What is the target? It is a DUF4136 domain-containing protein from a Verrucomicrobiales bacterium, and the sequence shown may be only one domain of it. DUF marks a domain of unknown function.

Where does the binder sit? The binder is a nanobody, a single antibody domain that reaches its target mainly through three loops, CDR1, CDR2 and CDR3. Its site combines strands, the loops beside them and one face of a helix, with acidic and basic side chains close together. All structures and binding outcomes described here are computed, not measured.

Target sequence: MKTLLCALLLTATLGCQSGSARVEQLFGGPQTMAALRAPDSTLAWRTSAKFAVKEGTETKGKLADYVILNGPVPVKESISTAIAGLLKKDIYEWNMAKGCEPIPGVAIEYTKGGDKLLIFFCFECDILLTYLNSKRVGGEDFDRIHRALAIEVKKIFTNDPAIQKL

Starting nanobody, numbered sequentially along the chain: QVQLVESGGGLVQPGGSLRLSCAASGILDNIDSMGWYRQAPGKQRELVARSRSYGGTMYADSVKGRFTISRDNDKSTVYLQMNSLKPEDTAVYYCNIRRSDEDTGEEEESWGQGTQVTVSS

The two are predicted to dock like this:
Amino acid sequence: MKTLLCALLLTATLGCQSGSARVEQLFGGPQTMAALRAPDSTLAWRTSAKFAVKEGTETKGKLADYVILNGPVPVKESISTAIAGLLKKDIYEWNMAKGCEPIPGVAIEYTKGGDKLLIFFCFECDILLTYLNSKRVGGEDFDRIHRALAIEVKKIFTNDPAIQKL
Amino acid sequence: QVQLVESGGGLVQPGGSLRLSCAASGILDNIDSMGWYRQAPGKQRELVARSRSYGGTMYADSVKGRFTISRDNDKSTVYLQMNSLKPEDTAVYYCNIRRSDEDTGEEEESWGQGTQVTVSS
């Protein structure tokens, strides 16, 4: 009785469980966390928003709600693991509002089995957007990992001047 | 070492306004953001507003539309304009700075000593 009441009160009042649960939910649940933790493969693209592409710019199709500028590029396991390590931590400032419309320049797709976790990154806004199997499942800030994430992304797109300026 | 000095706190009636200032000094390389947190007695410290070097600002839902964060980069100073103050805004307000190592991206935080804001009839 006393132990059950303490556990229920801790669950109802503790942010530590909700923090871990919130990260899991951001990425689409436990199924998606497996793809992030131990993917079969990882791909990356250069992307943009349709409204931000200058007239006459050739695009290479769409990736969820965004247009492809270049890619895919295979992501080395060491880089994939480093990025996933940053994303899995509770670094998010929940319940905050930004007045920025994301224009994601980078997309990274973690694949495991039949599941595809696609994450768009807008470094101008520090907003990421998450898609599981082409369906939007979340979005949050990545302010706390901006520079660490940029360091890893530069390793993917080594000959891209815009990425190298991050 | 970074030193942060807050000022501008005080006692104000509900509906009133205050402007907080935070002056940063010391080693200020690679500033990622400057922000304001608050802590009411018996509660956890919470983020109020943050101004980021990589664009934009962010606000807690409870203060959105009433508070405005701004920066003077020449003076390494961040401000919090607080309008339409309510009793629930009563707290110690802390200035925060985040910096990252250029090579590793490892984050460091620094905190001020705090300034009291009291909203009371």

What holds the starting design in place? In the model, CDR2 does much of the work: the binder's R52 forms a salt bridge with the target's D143, Y54 packs on H146, and M58 packs on M96, K98 and D141. In CDR3, R98 pairs with E93 and E107 with R144. In CDR1, D32 pairs with R147. This is the first working design.

Is binding lost with Y to R at position 54 and Y to Q at position 59, both in CDR2? No, it's predicted to be gained, by a large margin, and both edits are carried forward. Y54 packs on the target's H146 and hydrogen-bonds with R147. R54 keeps the H146 packing, adds a hydrogen bond there, and forms a salt bridge with D126. Q59 keeps the backbone-to-backbone hydrogen bond that Y59 makes with A97. The new charge pair at position 54 plausibly helps, though the trial doesn't separate the edits.

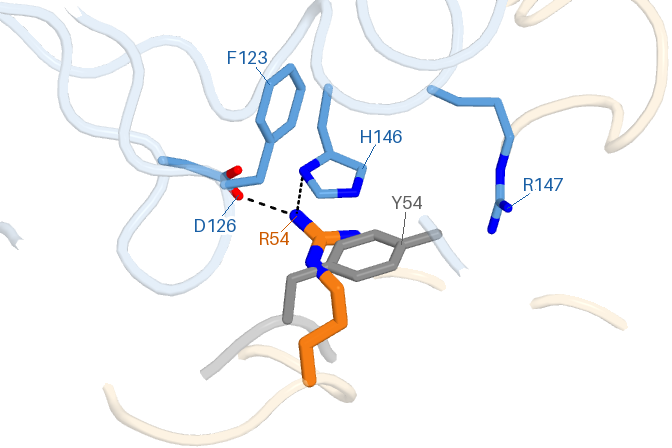
Close-up of Y to R at position 54, with the old side chain in gray, the new one in orange, and the target's F123, D126, H146 and R147 in blue. These views use one predicted model apiece and draw its polar contacts as dashes; some don't hold up in repeat predictions, and the text doesn't count them.

Is the pair R to F at position 98 and D to F at position 101, both in CDR3, a neutral change as far as binding goes? No, it's predicted to be strongly detrimental, so the working design stands. R98 forms a salt bridge with the target's E93 and packs on R144, despite the like charge there; D101 only grazes R147. The model gives no reliable placement for either phenylalanine, so new contacts can't be read. Phenylalanine has no charge to offer E93, a likely part of the loss.

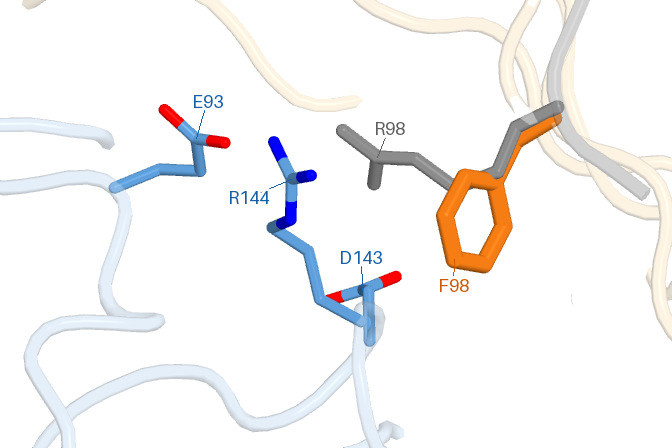
Close-up of R to F at position 98, with the target's E93, D143 and R144.

Does G to M at position 105, in CDR3, strengthen how the binder holds onto the target? No, binding is predicted to get weaker, and the edit is dropped. G105 lies lightly against the target's R147, A148 and I151 on the helix. M105 packs firmly on R147 and I151, so the contacts alone don't explain the decline.

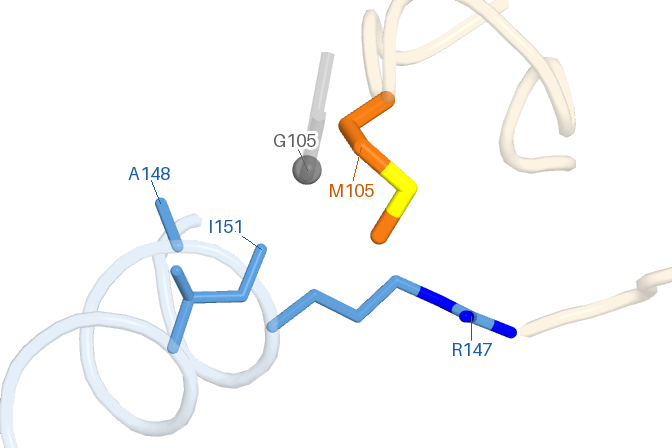
Close-up of G to M at position 105, with the target's R147, A148 and I151.

In a hypothetical where the working design acquires S to N at position 100 and D to S at position 101, which direction would binding move? Probably nowhere; it is predicted to stay flat, and the working design is unchanged. These CDR3 residues face the target's R147. N100 packs on it just as S100 does, and S101 grazes it much as D101 does. Nearby, the binder's E102 gains a salt bridge with R147, yet no predicted benefit follows. Both new side chains are small and polar, which may be why so little changes.

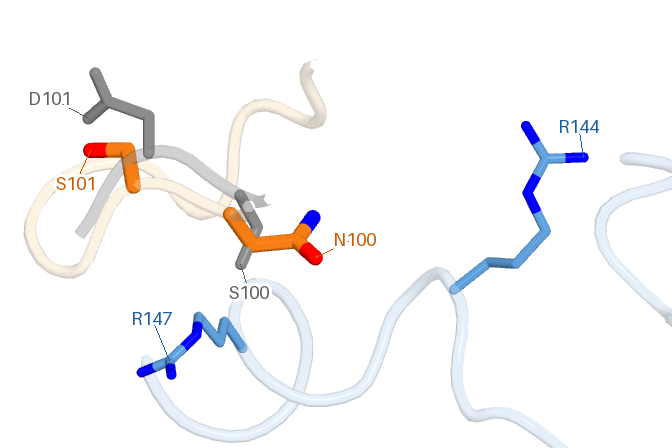
Close-up of S to N at position 100 and D to S at position 101, with the target's R144 and R147.

Does the pair M to L at position 58 and G to E at position 105 disrupt the binder's association with the target? Yes, association is predicted to be badly disrupted, and neither edit is kept. In CDR2, M58 packs on the target's M96, K98 and D141; in CDR3, G105 rests lightly on the helix. The model can't settle either replacement into a dependable position, so the contacts offer no explanation, and the trial can't say which edit does more harm.

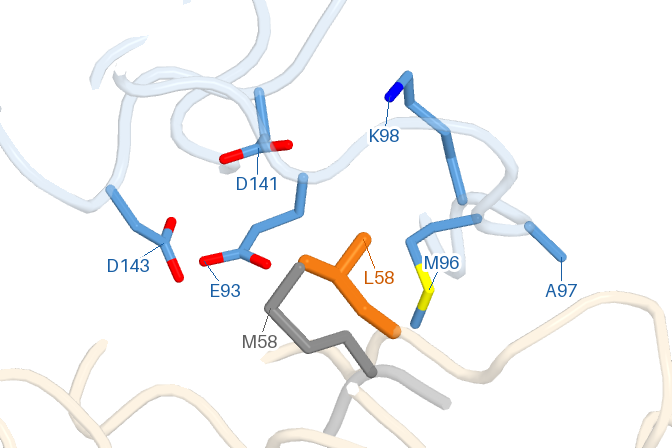
Close-up of M to L at position 58, with the target's E93, M96, A97, K98, D141 and D143.

How would you describe the impact of D to G at position 32 and G to W at position 105 on binding? Strongly negative, most likely, so the working design stays put. In CDR1, D32 forms a salt bridge with the target's R147, which glycine, lacking a charged side chain, can't make. In CDR3, tryptophan puts a large ring where G105 only brushes the helix. Neither new residue is placed with confidence, and the share of blame remains open.

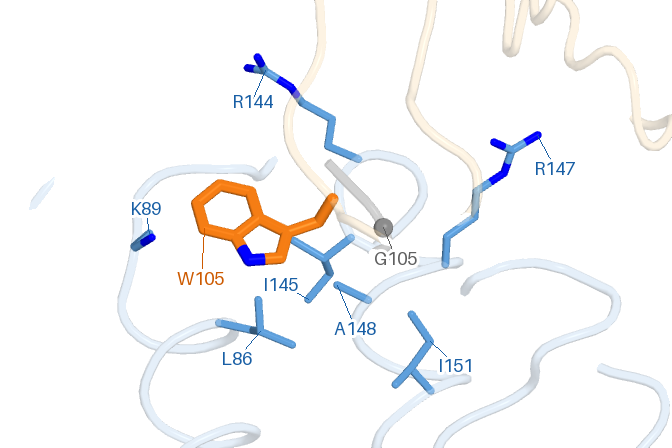
Close-up of G to W at position 105, with the target's L86, K89, R144, I145, R147, A148 and I151.

Is binding lost with E to V at position 107, in CDR3? No, it's predicted to be gained, and the edit is carried forward. E107 forms a salt bridge with the target's R144, while V107 only packs against that residue. Giving up a charge pair looks like a loss on paper, so the listed contacts don't account for the improvement.

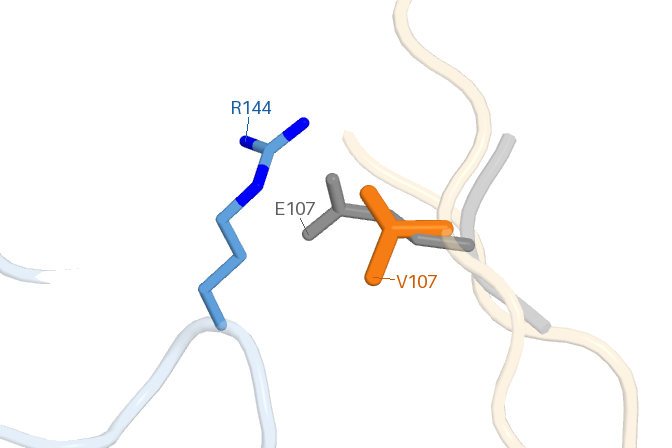
Close-up of E to V at position 107, with the target's R144.

Is G to R at position 55, in CDR2, a neutral change as far as binding goes? No, it's predicted to be detrimental, and the edit is not kept. G55 has no steady contact with the target, and R55 manages only glancing ones with F123, E124 and H146. Meanwhile the binder's R54 loses its salt bridge with D126, and R52 loses a hydrogen bond to the backbone of E124. Losing an established charge pair for such light contact is a likely reason.

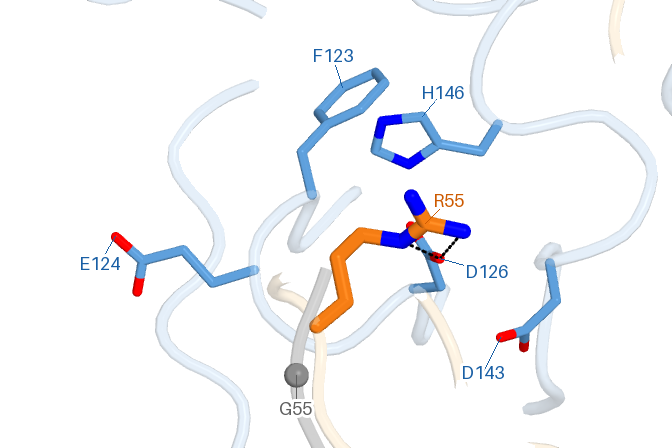
Close-up of G to R at position 55, with the target's F123, E124, D126, D143 and H146.

Does the set R to K at position 52, G to R at position 55, T to Y at position 57 and E to P at position 102 strengthen how the binder holds onto the target? Yes, it is predicted to strengthen binding, and all four edits are carried forward. In CDR2, R52 has salt bridges with the target's D126 and D143 but also sits near K98, a like charge. K52 instead pairs with D141, packs on D143 and hydrogen-bonds to the backbone of C125. R55 now pairs with E124, and Y57 packs on G99 and shares a backbone-to-backbone hydrogen bond with it, where T57 only grazes the strand. In CDR3, P102 touches the helix as lightly as E102. The opposite charges at 52 and 55 plausibly contribute, but no single edit can claim the gain.

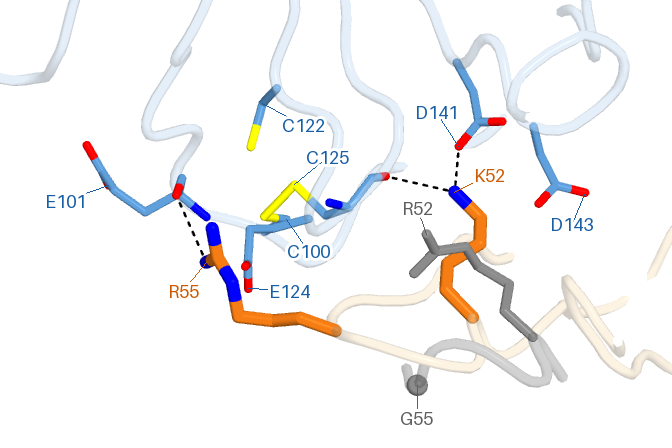
Close-up of R to K at position 52 and G to R at position 55, with the target's C100, E101, C122, E124, C125, D141 and D143.

In a hypothetical where the working design acquires S to L at position 33, R to S at position 98, P to I at position 102 and D to N at position 103, which direction would binding move? Sharply downward, most likely, so none of the four is kept. R98 now bridges the target's E93 and D143 and packs on R144; S98 has no steady contact. In CDR1, L33 packs on D143 but loses S33's hydrogen bond with it. I102 and N103, in CDR3, touch the helix as faintly as their predecessors. The binder's R50 picks up salt bridges with E93 and D143, without rescuing the prediction. Losing the charge at 98 is a likely factor, though not an isolated one.

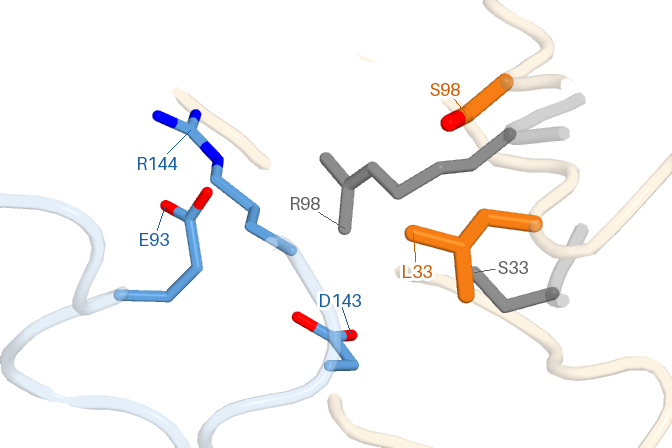
Close-up of R to S at position 98 and S to L at position 33, with the target's E93, D143 and R144.

Does the pair R to N at position 98 and E to T at position 109 disrupt the binder's association with the target? Yes, association is predicted to be severely disrupted, and the working design is unchanged. Both positions are in CDR3: R98 pairs with the target's E93 and D143, and E109 with R144. The replacements have no reliable modelled position. Both are uncharged, so neither can restore those salt bridges, which probably matters.

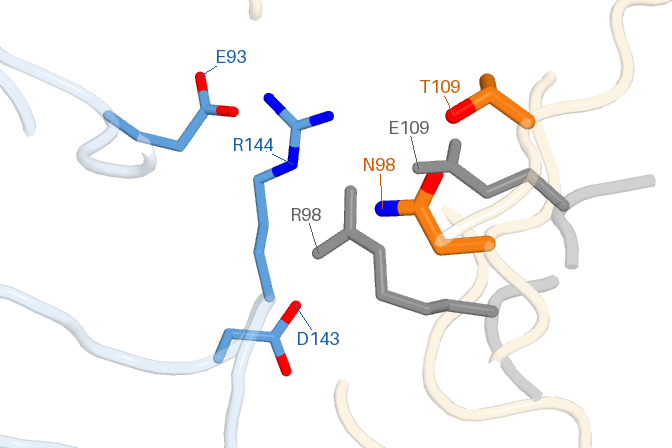
Close-up of R to N at position 98 and E to T at position 109, with the target's E93, D143 and R144.

How would you describe the impact of R to W at position 50 and R to F at position 54 on binding? Strongly negative, most likely, and both CDR2 edits are dropped. R50 only skims the target's D143, but R54 packs on E124 and H146, hydrogen-bonds with H146 and reaches the backbone of F123. Phenylalanine lacks the polar group for those hydrogen bonds, a plausible part of the loss. Neither aromatic residue is modelled in a trustworthy position.

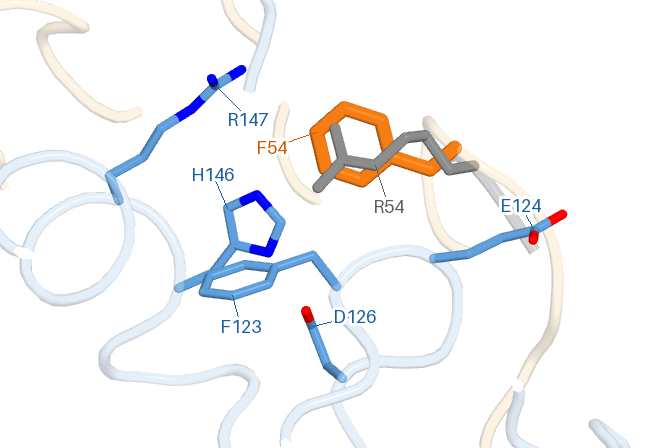
Close-up of R to F at position 54, with the target's F123, E124, D126, H146 and R147.

Is binding lost with G to T at position 56 and V to I at position 107? Yes, binding is predicted to decline, and the working design stands. In CDR2, T56 packs on the target's C125, which G56 only skims; in CDR3, I107 packs on R144, which V107 lightly touches. Elsewhere, the binder's S33 loses its hydrogen bond with D143, and K52 swaps its salt bridge with D141 for one with D126 and lets go of the C125 backbone. The added bulk may disturb these neighbors, but the edits aren't separated.

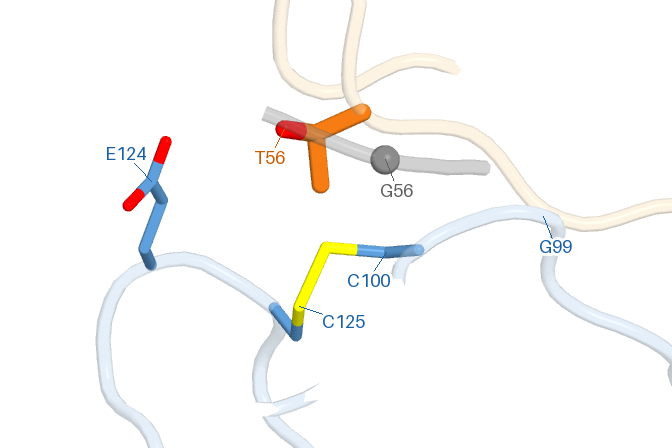
Close-up of G to T at position 56, with the target's G99, C100, E124 and C125.

Is the pair K to R at position 52 and Y to K at position 57, both in CDR2, a neutral change as far as binding goes? No, it's predicted to be strongly detrimental, and neither edit is kept. R52 forms salt bridges with the target's D126 and D143, but K52's pairing with D141 and its bond to the C125 backbone disappear. K57 only grazes the strand where Y57 packs on G99. The binder's R54 also loses its hydrogen bonds with F123 and H146. Loss of the aromatic ring at 57 may contribute.

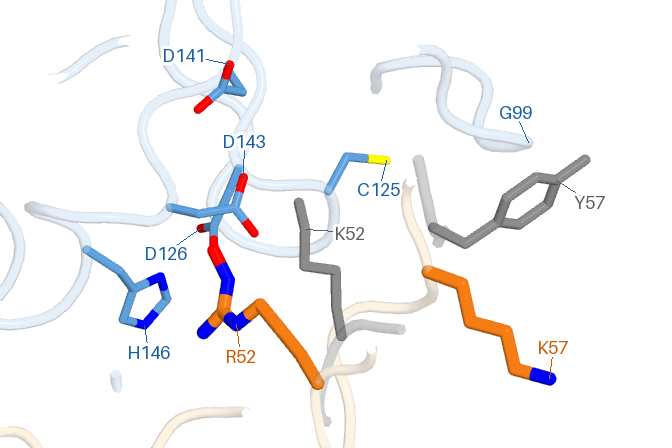
Close-up of K to R at position 52 and Y to K at position 57, with the target's G99, C125, D126, D141, D143 and H146.

Does the pair R to Y at position 54 and Y to T at position 57 strengthen how the binder holds onto the target? No, binding is predicted to get much weaker, so the working design remains. Y54 finds no steady contact, and T57 returns to grazing A97 and G99. The binder's R55 gains a salt bridge with D126 but gives up its backbone-to-backbone hydrogen bond with E124. Removing the positive charge at 54 is a likely contributor, alongside the change at 57.

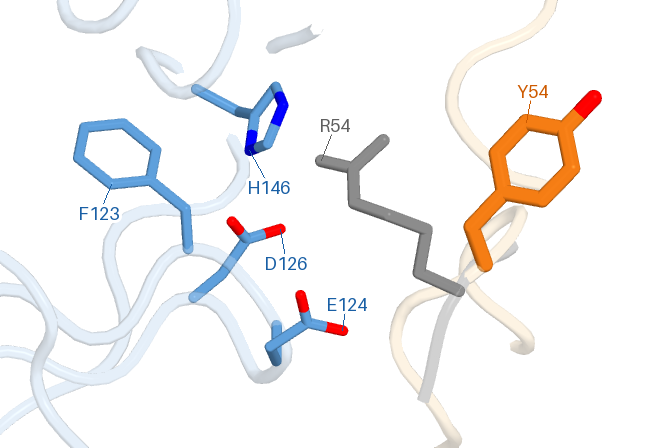
Close-up of R to Y at position 54, with the target's F123, E124, D126 and H146.

Which design is the best overall? It is the one carrying Y54R and Y59Q, then E107V, then R52K, G55R, T57Y and E102P, predicted to bind far better than the start.

Final nanobody: QVQLVESGGGLVQPGGSLRLSCAASGILDNIDSMGWYRQAPGKQRELVARSKSRRGYMQADSVKGRFTISRDNDKSTVYLQMNSLKPEDTAVYYCNIRRSDPDTGEVEESWGQGTQVTVSS

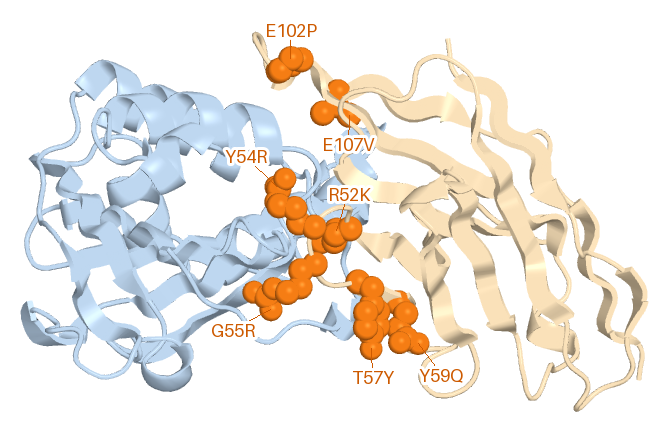
The whole final complex, with the target in pale blue, the binder in pale orange, and the side chains that differ from the start as orange spheres.

What does this target want from a binder? The predictions favor positive charge facing its acidic residues. Arginine at 98 answers E93 and D143, and every trial that replaces it fares far worse, though always alongside other edits. Arginine at 54 suits the ground around H146 and F123; tyrosine and phenylalanine there both accompany poor outcomes. Lysine at 52 and arginine at 55 belong to a favorable set, but arginine at 55 does worse when added alone to an earlier design, so its neighbors seem to matter.

What else is worth keeping? Tyrosine at 57 is favored over threonine or lysine, and methionine at 58 and glutamate at 109 look worth holding, all on evidence from combined edits. Valine at 107 has direct support over glutamate. Position 100 appears tolerant of small polar residues.

What should be avoided? Bulk at 105 is the clearest caution: methionine alone weakens predicted binding, and glutamate and tryptophan appear in pairs that do far worse. Nor is an added contact a reliable sign of progress, since several edits here gain contacts while the predicted binding falls.